# Nanobody substitutions against a cyanobacterial FAD-binding protein

The nanobody covers a largely helical surface, bordered by strands and loops, on an FAD-binding FR-type domain-containing protein from Cyanophyceae. Aromatic, charged and small polar residues lie side by side there.

Target sequence: MQSLDVLRRSPTADYVATVLHSVSLTPTIKAIRLRLDRDDFRFLPGQSVWPKFEQDGRKFSKIYSIASSPSSCPEIELCVSRVGWSSATLQDLAIGQSLPLRGPYGLMTLSELPQRPRLYIAEGSGIAPLKSQIDWLYECGYQYPIWLVQANPETPVHLPYQQHWQRLQQTWGNFHYREAIAQCPETVLARLRLDLATFDIVICAVGERSDQLQETILSLGAKLDQLRSEKFIAF

Starting nanobody: QVQLQESGGGLVQPGGSLRLSCAASGSLSRFARLGWYRQAPGKQRELVAAIFALGGTNYADSVKGRFTISRDNAKNTVYLQMNSLKPEDTAVYYCTAITKWYQGEYWGQGTQVTVSS

Co-folded model of the target and the binder:
Amino acid sequence: MQSLDVLRRSPTADYVATVLHSVSLTPTIKAIRLRLDRDDFRFLPGQSVWPKFEQDGRKFSKIYSIASSPSSCPEIELCVSRVGWSSATLQDLAIGQSLPLRGPYGLMTLSELPQRPRLYIAEGSGIAPLKSQIDWLYECGYQYPIWLVQANPETPVHLPYQQHWQRLQQTWGNFHYREAIAQCPETVLARLRLDLATFDIVICAVGERSDQLQETILSLGAKLDQLRSEKFIAF
Amino acid sequence: QVQLQESGGGLVQPGGSLRLSCAASGSLSRFARLGWYRQAPGKQRELVAAIFALGGTNYADSVKGRFTISRDNAKNTVYLQMNSLKPEDTAVYYCTAITKWYQGEYWGQGTQVTVSS
Repeated sequence: MQSLDVLRRSPTADYVATVLHSVSLTPTIKAIRLRLDRDDFRFLPGQSVWPKFEQDGRKFSKIYSIASSPSSCPEIELCVSRVGWSSATLQDLAIGQSLPLRGPYGLMTLSELPQRPRLYIAEGSGIAPLKSQIDWLYECGYQYPIWLVQANPETPVHLPYQQHWQRLQQTWGNFHYREAIAQCPETVLARLRLDLATFDIVICAVGERSDQLQETILSLGAKLDQLRSEKFIAF
Repeated sequence: QVQLQESGGGLVQPGGSLRLSCAASGSLSRFARLGWYRQAPGKQRELVAAIFALGGTNYADSVKGRFTISRDNAKNTVYLQMNSLKPEDTAVYYCTAITKWYQGEYWGQGTQVTVSS
């Protein structure tokens, strides 16, 4: 790999973000595109920011993973499930409104171009850090196989970013997208019959589901050192 | 709105060379992928070459070693250098782009390349 930009993260710092675009991905999940007030923000794919909130004089922050590639800085996208006050506040921001945030944060990242097949498993807005990695890999021209399994044990008709994944699958011959709707992702994985021992595997799912998915991946032939997982906490 | 304008096509003898150009209506930094497809009469469009935002390239097997994709960010232009041309390279060549926010795939109008003695 030559002439590609070296991935860089900027020091953690405070920024003011302005909403450029907000669109529903599902009945409960929105994509929110923000522009940061300075051009020096850099992050590694998979990292997050901490929007700052104030309610009744009480200041606090919550963590939200960046769903866009670092190449789009100083614009970033958040993928936000509506589950509590902070996520509702984010979803309800109008175009042109601003909020303070701090970042980048996070350790489940790509710091270099991987040279192995990759399996991504995501649930809900846990897709965000994985989309950041996948979009960055696309922009690198990455040629190893990539599989994405997006799961929802409930029966929603839509998963986040479905059209995006379909377009990538049509235009990127090594990218494969599968859905696990109203079924265990374990069933989908078993049907794929992938040689998992050759893969880097990334899981971003809620709580104990992440642990269960890890156990399944190991039972299907993966080794522990192939796994990276982050337990996604909804806000 | 993305606009793409190809130029540089024409008639060339086998073994010859052509350089295609594609001018984009704005900065190339807005694109995740730029590329060239071709379509011969009665055949499906096929990818010829792609250049990605972070510098990676991909080529169809039939053109590897003969064609080179490149870009000039200052001129907002993508090039396809086509060497050692064969009659089988005869086709309409289309410039294509996919934006970083993945809102769509954009196409130029095409330029004819004819390789004939």

Every structure and binding outcome here comes from computational prediction, not from measurement. Residues are numbered sequentially along each chain rather than by an antibody scheme. Each round makes one substitution in the current lead, the best design so far, and is judged against it.

1. What does G56→W in the binder's CDR2 do? It gives a poorer predicted binder, so the starting design remains the current lead. Glycine only grazes target C140, while tryptophan brushes target V6 and W136 in a shifted pose. Binder I98 gains contact with target Y138, but binder L54 leaves target C140, and binder A53 and K100 lose hydrogen bonds to the target backbone. The bulky ring seems to nudge the nanobody out of position.

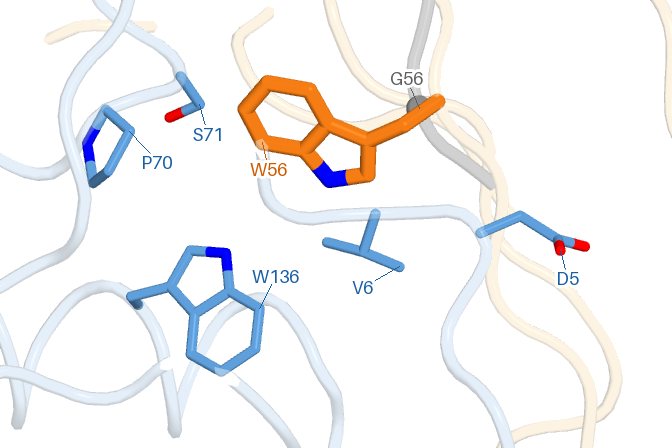
G56→W with the old binder laid onto the new pose, showing the old residue in gray, the new in orange and target residues, including V6 and W136, in blue. These views use one predicted model apiece and draw its polar contacts as dashes; the text follows the consensus of the predictions, so the two can differ.

2. How does the design fare with L54→G, also in CDR2? The variant is a far poorer predicted binder, and leucine stays. Leucine rests against target W136, E139 and C140, and its backbone hydrogen-bonds to that of E139. With glycine, no reliable pose emerges, plausibly because a hydrophobic anchor is gone and the loop is more flexible.

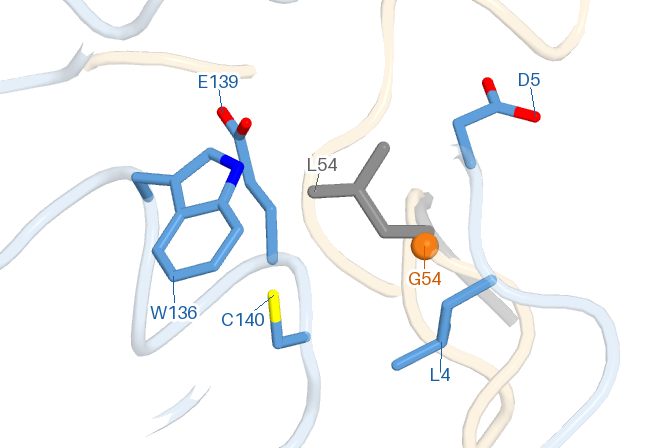
L54→G laid onto the earlier pose, beside target W136, E139 and C140.

3. What follows from A53→L at the neighboring binder position? A better predicted binder results and becomes the current lead. Both alanine and leucine lie against target E139 and form a backbone hydrogen bond with it, so these contacts do not explain the gain.

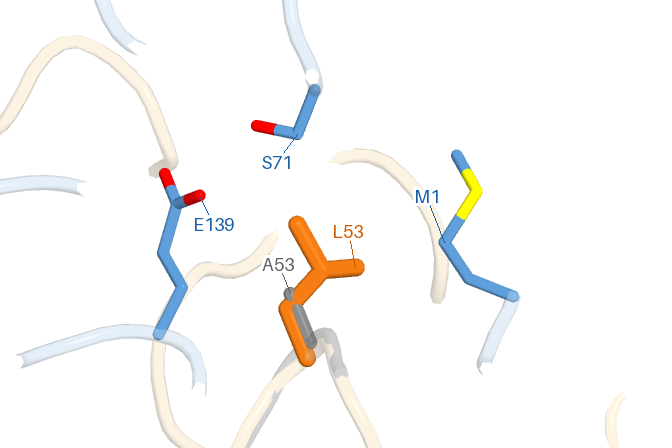
A53→L with target M1, S71 and E139.

4. Back at binder position 56, what is the effect of G56→T? This is a far poorer predicted binder, and glycine is retained. Where glycine sits lightly against target C140, the threonine variant cannot be placed with confidence. Since the larger tryptophan does less harm, size alone is an unlikely cause; the loop may need a backbone shape that suits glycine and disfavors a β-branched residue.

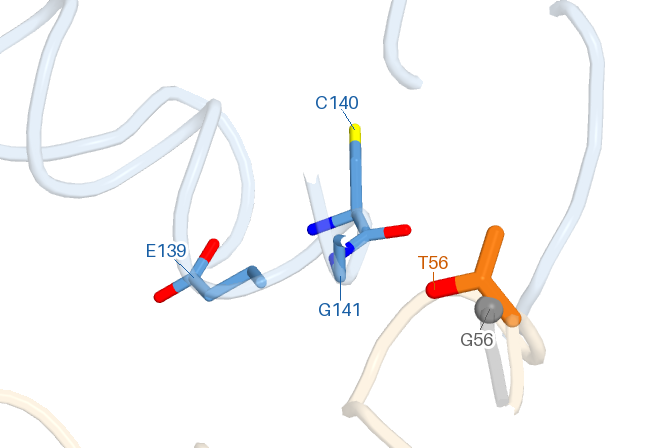
G56→T laid onto the earlier pose, near target E139, C140 and G141.

5. What happens when L54→E puts a charge into CDR2? The design becomes a far poorer predicted binder and is set aside. In the current lead, leucine contacts target M1, V6, W136, E139 and C140; glutamate yields no dependable pose. A carboxylate probably suits neither the nonpolar neighbors nor the acidic E139. Together with the glycine result, this suggests a need for hydrophobic bulk.

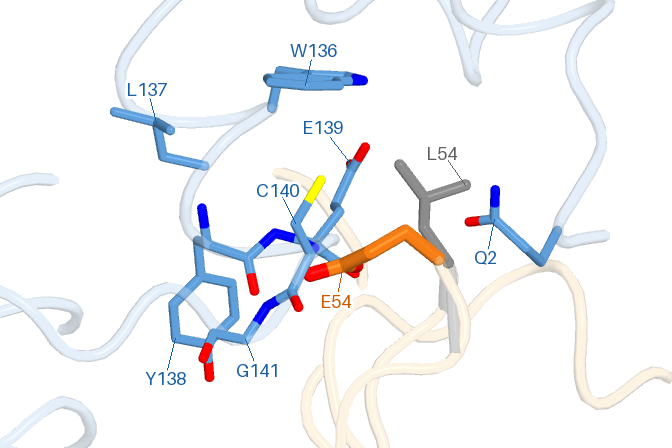
L54→E laid onto the earlier pose, with target Q2 and W136 through G141.

6. In the binder's CDR3, how does Q103→L turn out? It produces a far better predicted binder, which takes over as the current lead. Glutamine only skims target R33, whereas leucine settles among target Y138, H164, R167 and L168. Their rings and aliphatic segments likely offer a good seat for a nonpolar side chain. That apparently outweighs binder Y102 losing its contacts with target D135 and Y138, including a hydrogen bond to the D135 backbone.

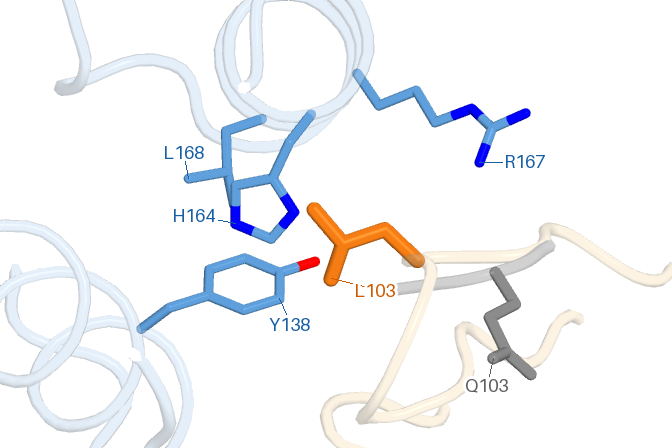
Q103→L with the old binder laid onto the new pose, among target Y138, H164, R167 and L168.

7. What comes of I98→P, earlier in CDR3? The outcome is a far poorer predicted binder, so isoleucine is kept. Isoleucine leans on target T171, but the proline variant has no trustworthy pose. Proline restricts the backbone and lacks an amide hydrogen, so it may distort the base of the loop.

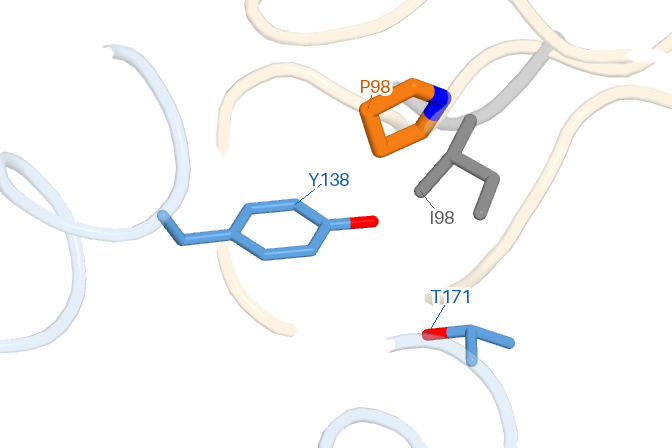
I98→P with target Y138 and T171.

8. How does A32→G in the binder's CDR1 compare? It is a far poorer predicted binder and is dropped. Alanine's methyl group presses against target Y138, while glycine makes only faint contact with target E139. Binder L103 also loses target Y138, and binder W101 loses target E75, suggesting that this small side chain helps seat CDR3 as well.

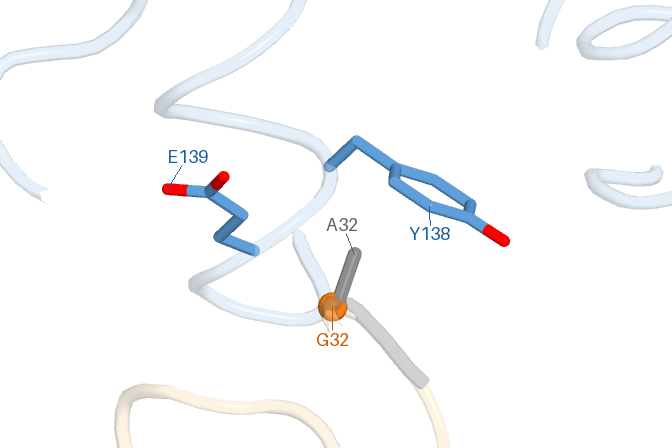
A32→G beside target Y138 and E139.

9. What about R33→M at the next binder position? The variant is a comparable predicted binder, and the current lead stands. Arginine lies against target Y138 and hydrogen-bonds to the backbone of target T171. Methionine hardly reaches Y138, and binder W101 loses contact with target E75. These interactions therefore seem to contribute little on balance.

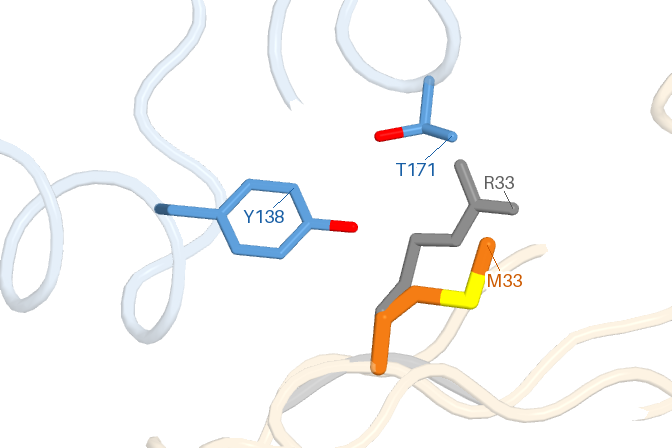
Binder R33→M with target Y138 and T171.

10. What does adding a hydroxyl through F52→Y do in CDR2? It makes a better predicted binder, and the substitution is carried forward. Tyrosine keeps phenylalanine's contacts with target Y138, C140 and G141 and also reaches E139. Fuller coverage of this helix end may account for the improvement.

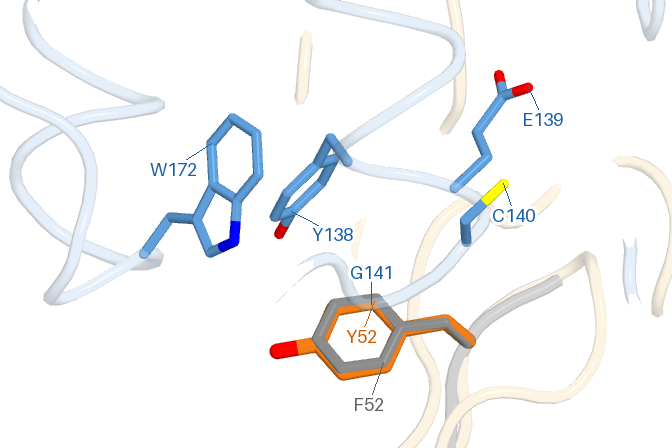
F52→Y with target Y138 through G141 and W172.

11. Where does K100→N in CDR3 leave the design? It is neither a better nor a poorer predicted binder, so lysine remains. Lysine donates a hydrogen bond to the backbone of target S71, whereas asparagine merely brushes target S72 and E139. That bond appears dispensable, perhaps because water can satisfy the same groups.

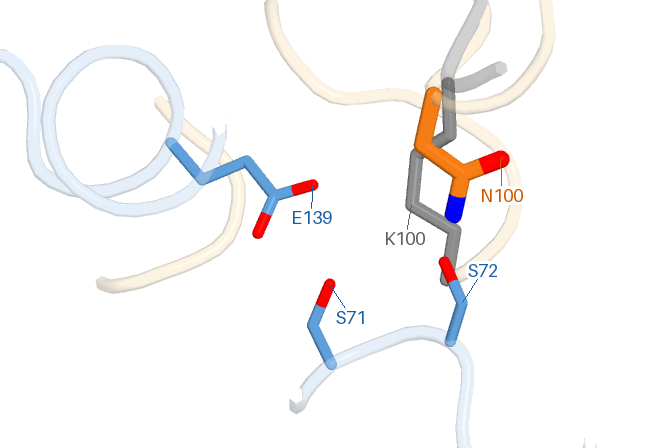
K100→N near target S71, S72 and E139.

12. What is the result of removing a hydroxyl through Y102→F in CDR3? The two designs are similar predicted binders, and tyrosine stays. Either residue hydrogen-bonds to target R167 through its own backbone, an interaction that does not involve the hydroxyl.

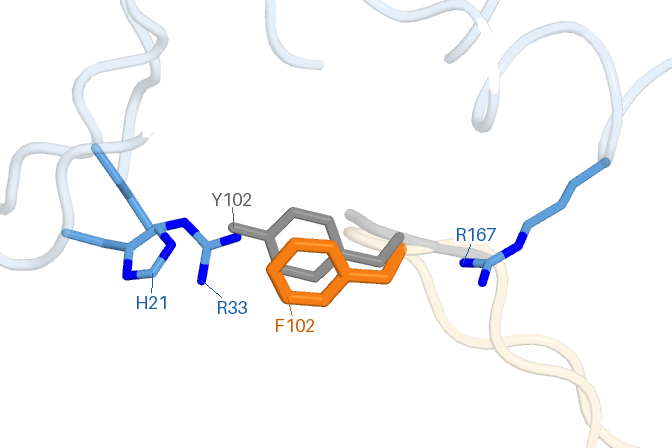
Y102→F with target H21, R33 and R167.

13. How does CDR2 respond to Y52→L? A far poorer predicted binder emerges, leaving the current lead unchanged. Leucine still meets target Y138, E139 and G141 but misses C140. Binder L53 loses its backbone hydrogen bond with target E139, although binder R33 gains contact with target Y138. An aromatic ring, whether phenylalanine or tyrosine, may hold the loop in register in a way leucine cannot.

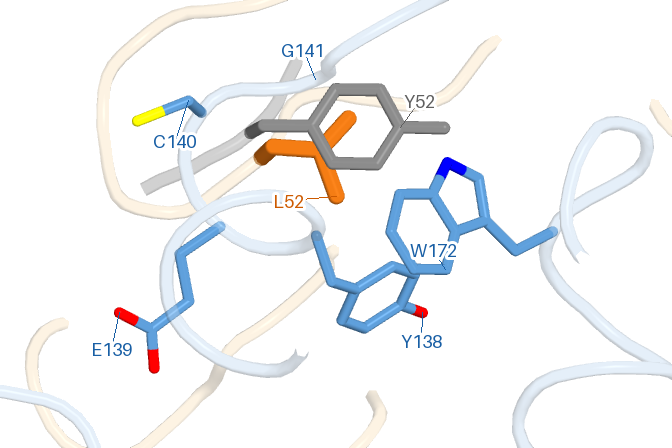
Y52→L with target Y138 through G141 and W172.

14. What does G104→V in CDR3 bring? The variant is a better predicted binder and becomes the current lead. Glycine has no consistent contact with the target, and valine just reaches target R167. Meanwhile, binder R33 gains contact with target Y138, and binder W101 forms a hydrogen bond to target E75. The benefit may thus be indirect, with valine steadying the loop.

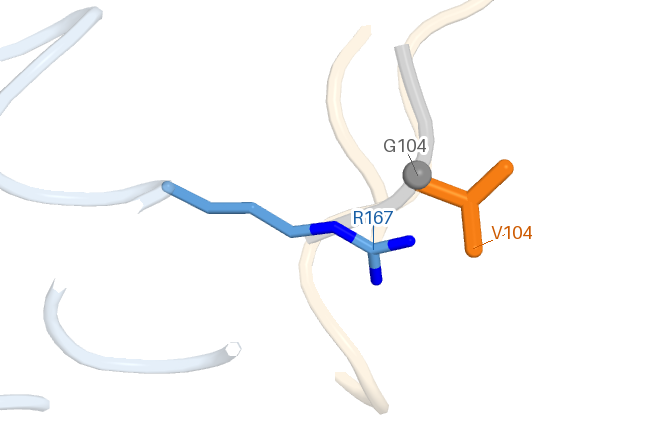
G104→V beside target R167.

The best design overall combines A53→L, Q103→L, F52→Y and G104→V. It is a far better predicted binder than the starting nanobody, and its interface is modelled with confidence.

Final nanobody: QVQLQESGGGLVQPGGSLRLSCAASGSLSRFARLGWYRQAPGKQRELVAAIYLLGGTNYADSVKGRFTISRDNAKNTVYLQMNSLKPEDTAVYYCTAITKWYLVEYWGQGTQVTVSS

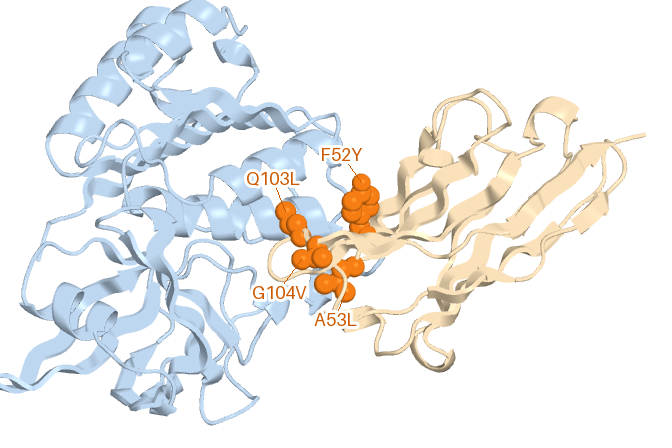
The whole final complex, with the target in pale blue, the binder in pale orange and side chains that differ from the start as orange spheres.

Against this target, the predictions favor nonpolar packing around the helix end at target W136 to C140, supported by backbone hydrogen bonds from binder positions 53, 54 and 56. In the binder, that means an aromatic ring at 52, preferably tyrosine, leucines at 53 and 54, glycine at 56 and alanine at 32. In CDR3 they favor leucine at 103, seated among target Y138, H164, R167 and L168, along with isoleucine at 98 and valine at 104. Binder W101 spreads across target R33, S68, S72, E75 and E77, though no round tests its importance.

Binder positions 33, 100 and 102 each tolerate the one alternative tried. The predictions argue against stripping the side chain from 32 or 54, placing an acid at 54, trading the ring at 52 for leucine, enlarging 56 or putting proline at 98.